Nanobody design against a Tetrasphaera beta helix protein

The binder, a nanobody, covers a surface made mostly of glycine-rich loops on a right-handed beta helix domain-containing protein from Tetrasphaera. The target sequence may represent just one domain of that protein. All structures and binding outcomes here come from computer prediction, and none has been measured.

Target sequence: MMTVKNNILLHNNHNRIGVFDNTVRGGIQVAGNDSPAIRLRNNTVGHNMALRNNDVKIAFVAKNNTIGGQGQCFGNDIAPTGSGNTAGGGLTGQCTNLD

Starting nanobody: EVQLQESGGGLVQAGGSLRLSCAASGRTLINYTVGWFRQAPGKEREFVAEINMKLGLTYYADSVKGRFTISRDNAKNTVYLQMNSLKPEDTAVYYCAARALSLQEYDYWGQGTQVTVSS

This is the structural model for those sequences.
Amino acid sequence: MMTVKNNILLHNNHNRIGVFDNTVRGGIQVAGNDSPAIRLRNNTVGHNMALRNNDVKIAFVAKNNTIGGQGQCFGNDIAPTGSGNTAGGGLTGQCTNLD
Amino acid sequence: EVQLQESGGGLVQAGGSLRLSCAASGRTLINYTVGWFRQAPGKEREFVAEINMKLGLTYYADSVKGRFTISRDNAKNTVYLQMNSLKPEDTAVYYCAARALSLQEYDYWGQGTQVTVSS
Repeated sequence: MMTVKNNILLHNNHNRIGVFDNTVRGGIQVAGNDSPAIRLRNNTVGHNMALRNNDVKIAFVAKNNTIGGQGQCFGNDIAPTGSGNTAGGGLTGQCTNLD
Repeated sequence: EVQLQESGGGLVQAGGSLRLSCAASGRTLINYTVGWFRQAPGKEREFVAEINMKLGLTYYADSVKGRFTISRDNAKNTVYLQMNSLKPEDTAVYYCAARALSLQEYDYWGQGTQVTVSS
């Protein structure tokens, strides 16, 4: 597993989104997507994980992510499901049940 | 409200080691990320390493990875930077800084400590 860029940004996608096994110093932002599925598993981020304004048709899952800052989930048509997520700055919005 | 004081700088020969300390007062650092930055004469300040005080997550600049180790002691409200295999290009003023875990910008800065690595 290599340390990738300062941030992972996924915007305006229409296909399945999978964010797996990443280590980033920055944050993850998944915003404005119209996707069948969004899955985020086993990521470690130094800053925030923001899941905002996504239209997700089939599956929205966040599992076993370690977030240095906040987990932020807002404006999504469905809330993400999952467990094992840790956020040093707290899980907020639609994310509050993911720990 | 968080005051940071670096110590441990000095003159060392290439290949040598130094350990920097960053002691905080005013507030406990548990809800902060603490980082080390450095600035050489005529250059922009650059990121060296950082540690999330709550979760222990660490990140290093590529130029120091494998040679420098950042660590924390929450009980002493202190962060350390162990610098091994020092090179002349590591010569700089080293600053510690702190940011709240939810923020991206470092708001609190120490005064800096000089590290000089001679050939």

Residues are numbered sequentially along each chain, without an antibody numbering scheme. Every change is made in the binder, mostly in its binding loops CDR2 and CDR3. Each design is built on and compared with the working design, the best so far, which at first is the starting nanobody.

1. Is the N52H variant predicted to be a poorer binder than the working design? Result: Yes, far poorer. N52 in CDR2 hydrogen-bonds to the backbone of target G68, whereas with histidine the binder cannot be placed reliably. The bulkier ring probably fits badly so close to the target's main chain. N52 stays.

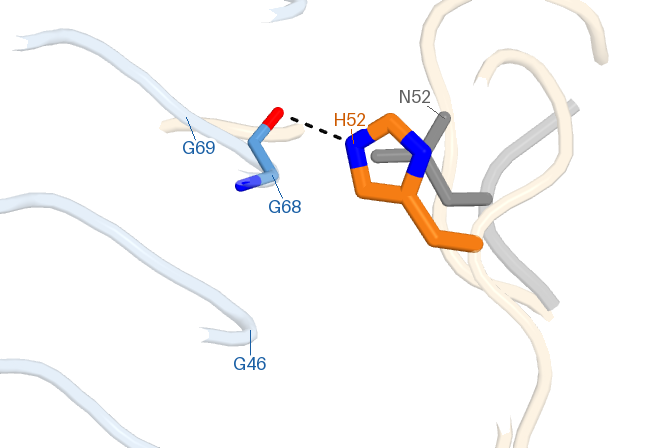
N52H near target G46, G68 and G69, with the old side chain gray, the new one orange and target residues blue. Throughout, dashed lines are the polar contacts of just the one model drawn; the text counts only contacts that most of the models share.

2. Is Y59I expected to bind more tightly than the working design? Result: No, less tightly. Y59 in CDR2 lies against target V24, R25 and G46 and hydrogen-bonds to the V24 and G46 backbones. Isoleucine touches only target V4 and R25. Binder E50 also loses its salt bridge to R25, and binder S102 leaves target Q70. A short, branched side chain seems unable to replace the broad ring, so Y59 stays.

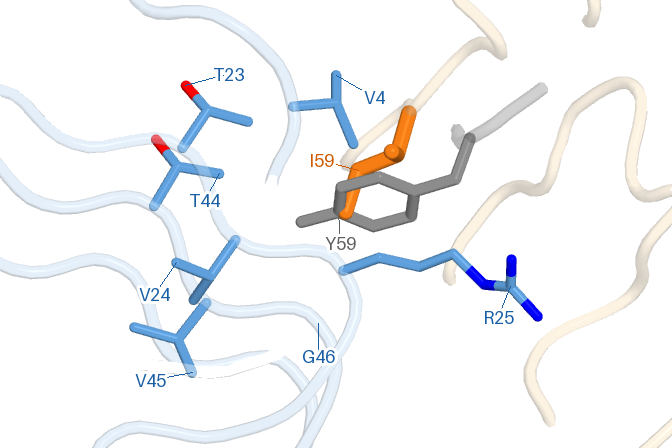
Y59I with target V4, V24, R25 and G46.

3. Is E50D + L101F predicted to be better, worse or equivalent? Result: Much worse. In CDR2, E50 forms a salt bridge with target R25, which the shorter aspartate hardly reaches. In CDR3, L101 meets target G88, and phenylalanine adds G69 and G89. However, binder S102 loses target N48 and Q70, and binder Q104 loses target H47. Either change could be responsible, and both are dropped.

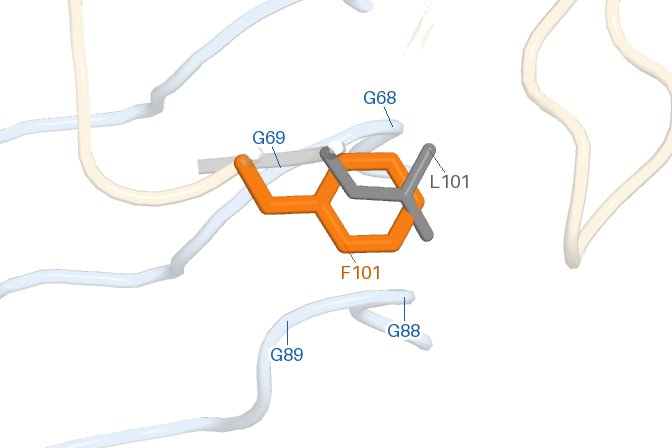
L101F with target G68, G69, G88 and G89.

4. Is S102T a poorer binder in the prediction? Result: No, about equivalent. S102 in CDR3 touches target Q70 and bonds through its own backbone to target N48. Threonine keeps the Q70 contact without that hydrogen bond, suggesting some tolerance here. With nothing gained, the working design stands.

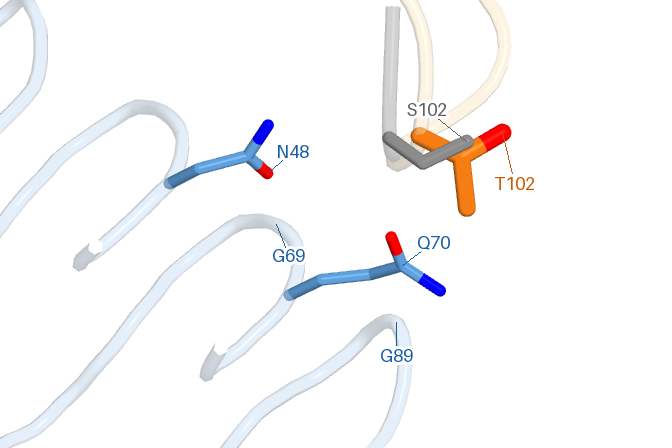
S102T with target N48 and Q70.

5. Does L55E bind more tightly in the model? Result: No, far less tightly. L55 in CDR2 rests against target G88, and glutamate leaves the complex without a dependable arrangement. Glycine exposes main chain that leucine can cover, but offers no positive charge to compensate a buried carboxylate, which may explain the loss. L55 stays.

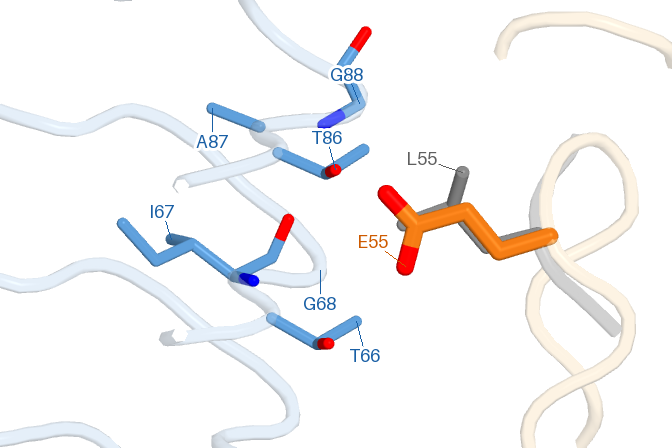
L55E, overlaid on the working design's pose, with target I67, G68 and G88.

6. How does S102E + L103N fare in the prediction: better, worse or equivalent? Result: Better. In CDR3, E102 keeps serine's backbone hydrogen bond to target N48 and its contact with Q70. N103, like the leucine before it, only grazes target H47. These contacts do not explain the gain, and neither change can be credited alone. Both enter the working design.

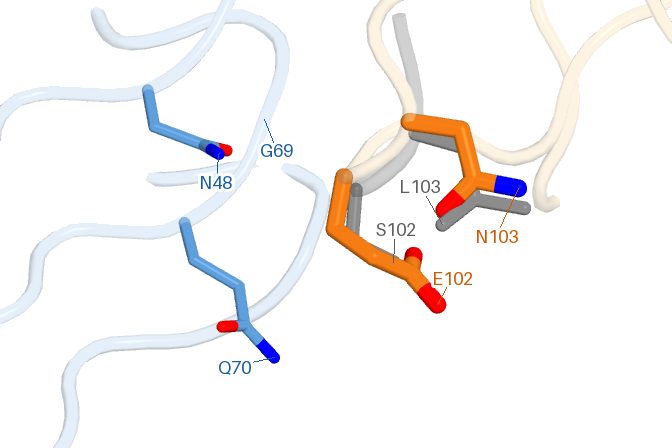
S102E + L103N with target N48, G69 and Q70.

7. Is Y59R predicted to be a poorer binder? Result: Yes, much poorer. Tyrosine covers target V24, R25 and G46, but arginine yields no trustworthy binding position. It lacks the aromatic ring and would bring a positive charge beside R25, both plausible penalties. Y59 stays.

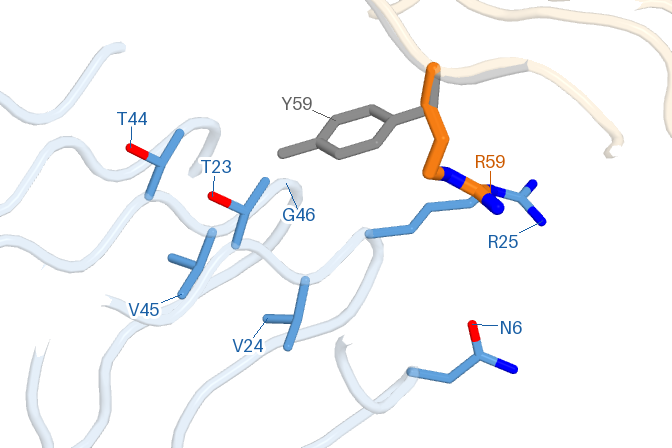
Y59R, overlaid on the working design's pose, with target V24, R25 and G46.

8. Is Y59L + R99P expected to bind more tightly? Result: No, far less tightly. The pair removes the ring over target V24, R25 and G46, along with the CDR3 arginine that touches and hydrogen-bonds to target H47. Proline also restricts the loop's backbone. The binder's placement becomes uncertain, and this design cannot separate the two effects. Neither is kept.

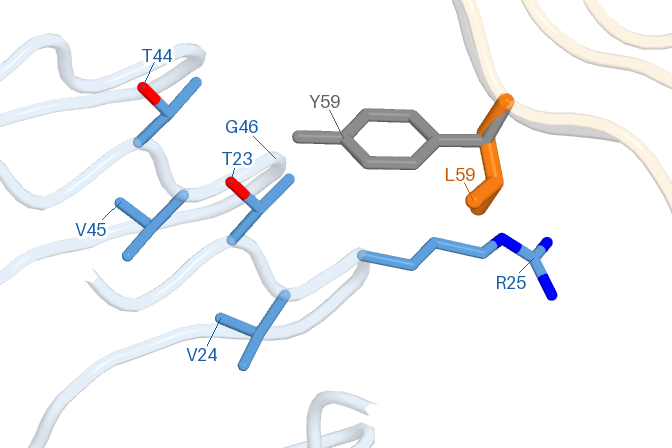
Y59L, overlaid on the working design's pose, with target V24, R25 and G46.

9. Is E50I modelled as a better, worse or equivalent binder? Result: Much worse. Isoleucine cannot form the salt bridge that E50 makes with target R25, and no convincing complex emerges. Together with the design carrying aspartate, this suggests that R25 needs an acidic partner long enough to reach it. E50 stays.

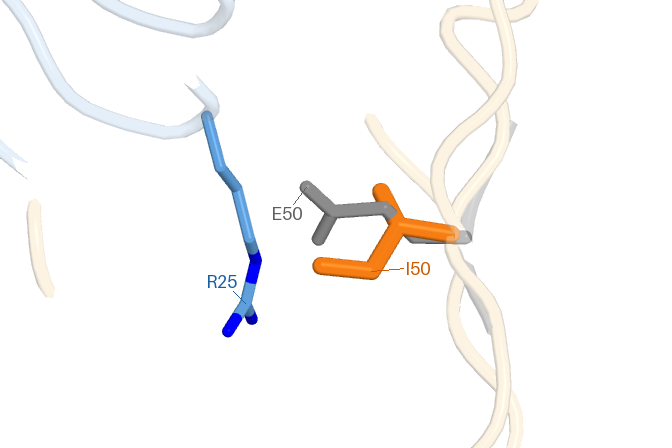
E50I, overlaid on the working design's pose, with target R25.

10. Is L55D a poorer binder in the model? Result: Yes, far poorer. Aspartate replaces the leucine against target G88, and again the binder has no reliable placement. Both acids fare badly, so the difficulty probably lies in their chemistry more than their length. L55 stays.

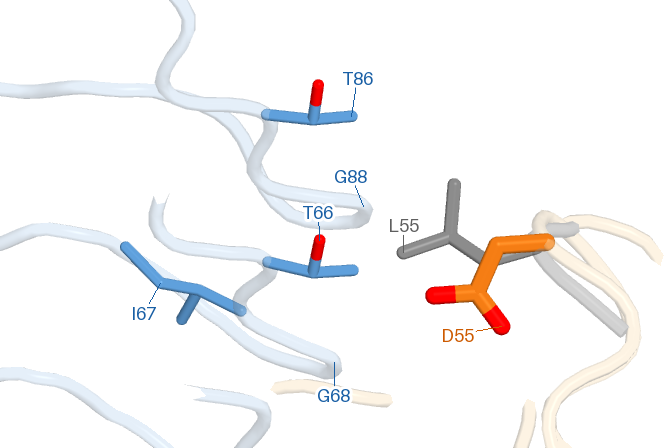
L55D, overlaid on the working design's pose, with target I67, G68 and G88.

11. Is K54Y predicted to bind more tightly? Result: No, less tightly. K54 in CDR2 touches target G88 and hydrogen-bonds to its backbone. Tyrosine contacts G68 and G88 without that bond, and the binder shifts. Binder N52 moves its hydrogen bond from target G68 to G46, binder L55 moves from G88 to G46, and binder T33 gains a bond to target H47. Framework residue F47 of the binder loses target R25. The new contacts apparently do not repay the losses, so K54 stays.

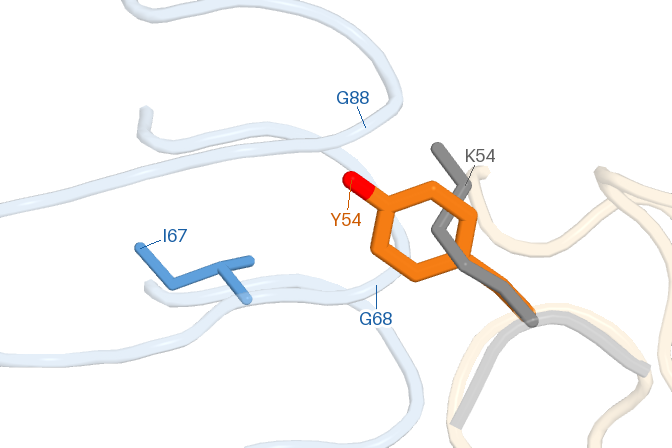
K54Y with target I67, G68 and G88, the old binder overlaid on the new pose.

12. What is the prediction for Y106S: better, worse or equivalent? Result: Much worse. Y106 in CDR3 only brushes target R25, yet with serine the binding position is unresolved. So slight a contact does not explain the loss, although the ring might support the shape of CDR3. Y106 stays.

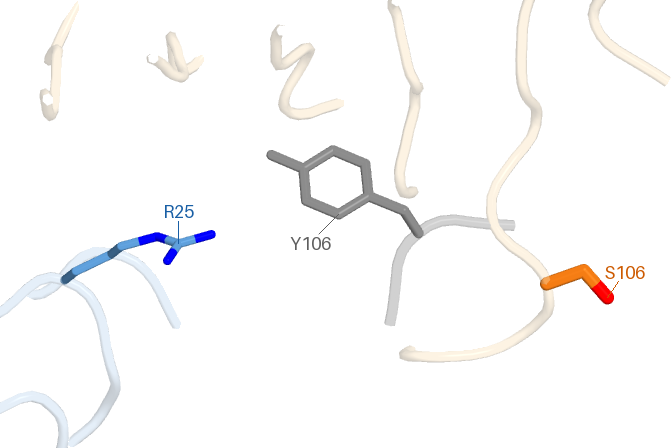
Y106S, overlaid on the working design's pose, with target R25.

13. Is L57Q expected to be a poorer binder? Result: Yes, poorer. L57 in CDR2 lies against target T44 and T66. Glutamine keeps T44 and gains a hydrogen bond to the backbone of target V45, but gives up T66. A nonpolar fit against both threonines appears more valuable than the new bond. L57 stays.

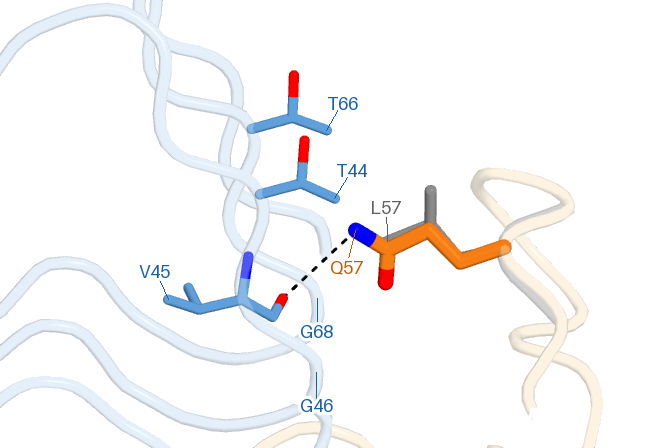
L57Q with target T44, V45 and T66.

14. Does L55Q bind more tightly in the prediction? Result: No, less tightly. Glutamine trades leucine's contact with target G88 for a hydrogen bond to the backbone of target I67. The loss is milder than with either acid, suggesting that polarity is unwelcome here and negative charge more so. L55 stays.

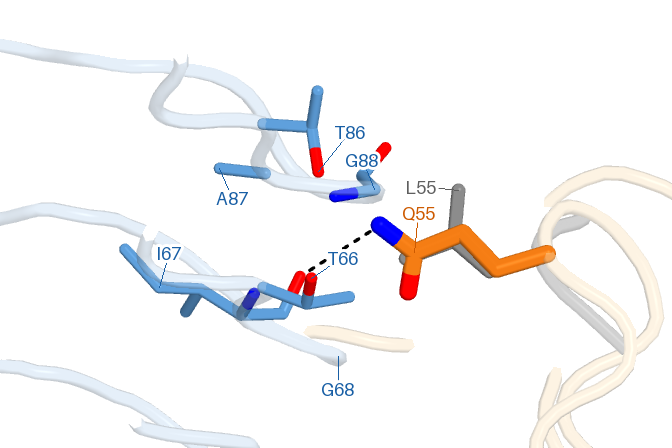
L55Q with target I67, G68 and G88.

15. Is L57F predicted to be better, worse or equivalent? Result: Much worse. Phenylalanine keeps leucine's contacts with target T44 and T66 and adds G46 and G68. The contacts alone do not account for the loss, but the ring may crowd these loops. Touching more of the target need not mean fitting it better. L57 stays.

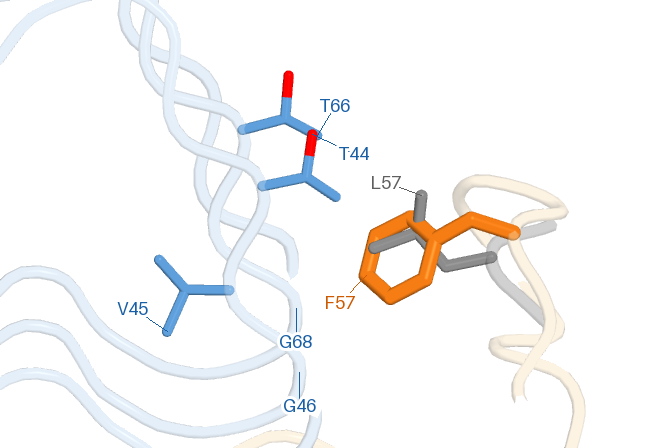
L57F with target T44, G46, T66 and G68.

16. Is Y59L alone modelled as a poorer binder? Result: Yes, far poorer. Of tyrosine's partners, leucine retains only target R25. Binder L55 gains target T86, but binder E50 loses its salt bridge and binder L57 loses target T66. Y59L is therefore damaging even without R99P. Since isoleucine also disrupts the salt bridge, a ring here may help position R25. Y59 stays.

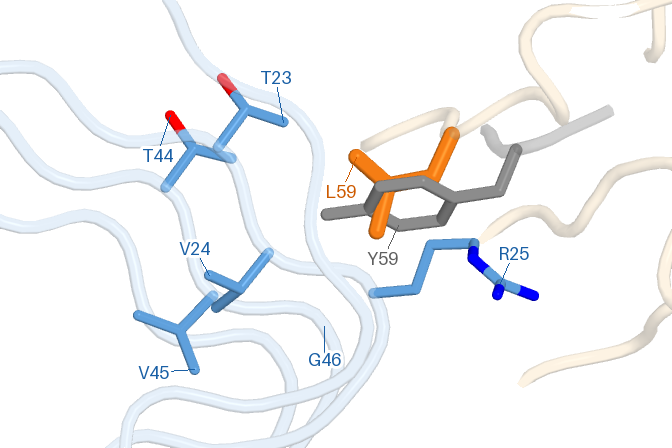
Y59L with target V24, R25 and G46.

17. Is Q104E expected to bind more tightly? Result: Yes, more tightly. In the working design, Q104 in CDR3 touches and hydrogen-bonds to target H47. Glutamate does the same and adds a bond from its own backbone to target K5. Binder L55 also gains target T86, and binder R99 bonds to the backbone of target G46. A negative charge plausibly suits the neighborhood of K5 and H47, although no salt bridge appears. Q104E joins the working design.

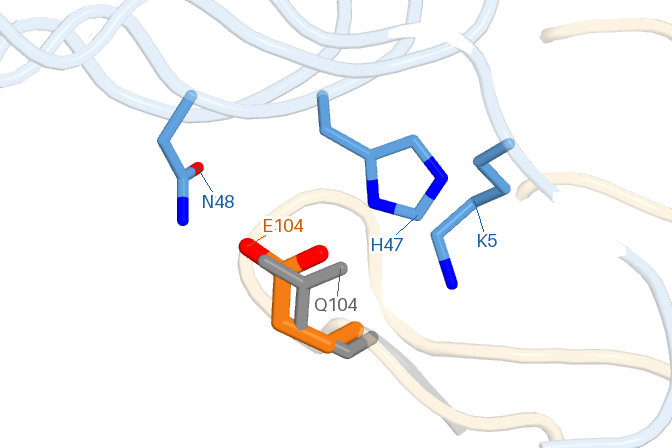
Q104E with target K5, H47 and N48.

18. Does E102D + N103E come out better, worse or equivalent in the model? Result: Much worse. D102 still touches target Q70 but loses the backbone bond to N48. N103 grazes target H47, whereas E103 has no lasting partner. The newly gained contacts of binder L55, R99 and E104 with target T86, G46 and K5, respectively, also disappear. Adjacent acids may unsettle CDR3, but the changes are not tested separately. Both are dropped.

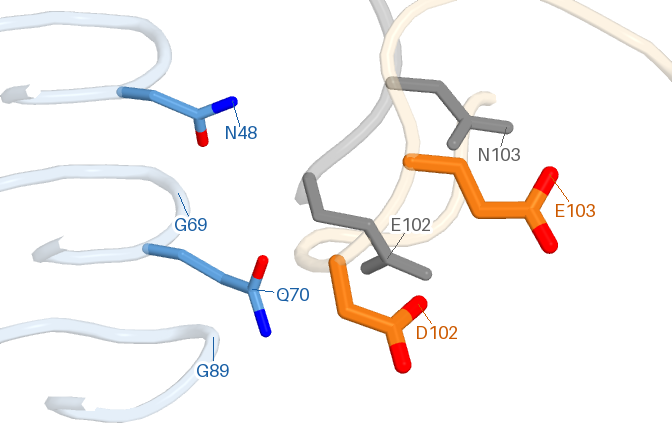
E102D + N103E with target N48, G69 and Q70.

19. Is Y59W predicted to be a poorer binder? Result: No, it is a better one. Tryptophan gives up tyrosine's hydrogen bonds to the backbones of target V24 and G46. It still covers V24, R25 and G46, and extends to target T23 and T44. Given the losses with isoleucine, leucine and arginine, a broad aromatic face seems to matter more than the hydroxyl. Y59W is kept.

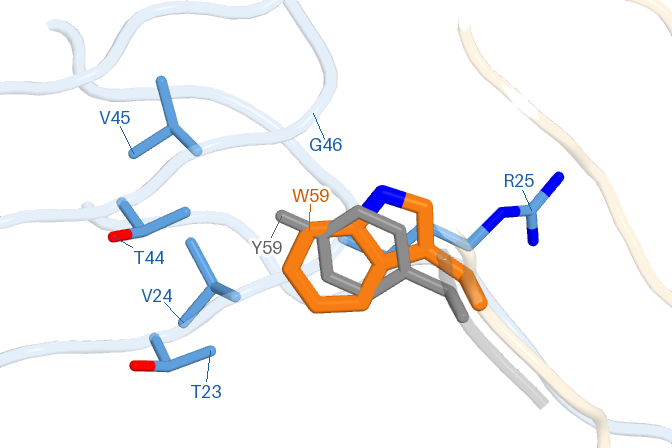
Y59W with target T23, V24, R25, T44 and G46.

The best design overall carries Y59W + S102E + L103N + Q104E. It is predicted to bind far better than the starting nanobody, with a confidently modelled interface.

Final nanobody: EVQLQESGGGLVQAGGSLRLSCAASGRTLINYTVGWFRQAPGKEREFVAEINMKLGLTWYADSVKGRFTISRDNAKNTVYLQMNSLKPEDTAVYYCAARALENEEYDYWGQGTQVTVSS

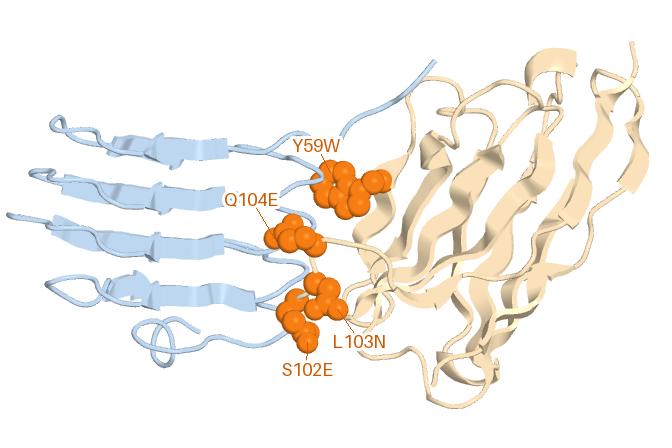
The whole final complex, with the target pale blue, the binder pale orange and side chains that differ from the start as orange spheres.

What does this target want from a binder? Around target R25, the predictions favor glutamate at binder position 50 for the salt bridge and a large aromatic at 59, best of all tryptophan, with framework F47 alongside. Along the neighboring loops they favor binder N52 and K54 for bonds to the backbones of target G68 and G88. They also favor leucines at binder 55 and 57, against target T86 and G88 and target T44 and T66, respectively.

In CDR3, the favored arrangement has binder R99 bonding to target G46 and H47, L101 against target G88, and E104 bonding to target K5, H47 and N48. Binder E102, near target N48 and Q70, is supported as a pair with N103, and Y106 is worth keeping despite its slight contact.

The predictions argue against aliphatic or positively charged side chains at binder 59, losing the acid at 50, polar or acidic replacements at 55, glutamine at 57, rings at 52, 54 or 57, and the D102 and E103 pair.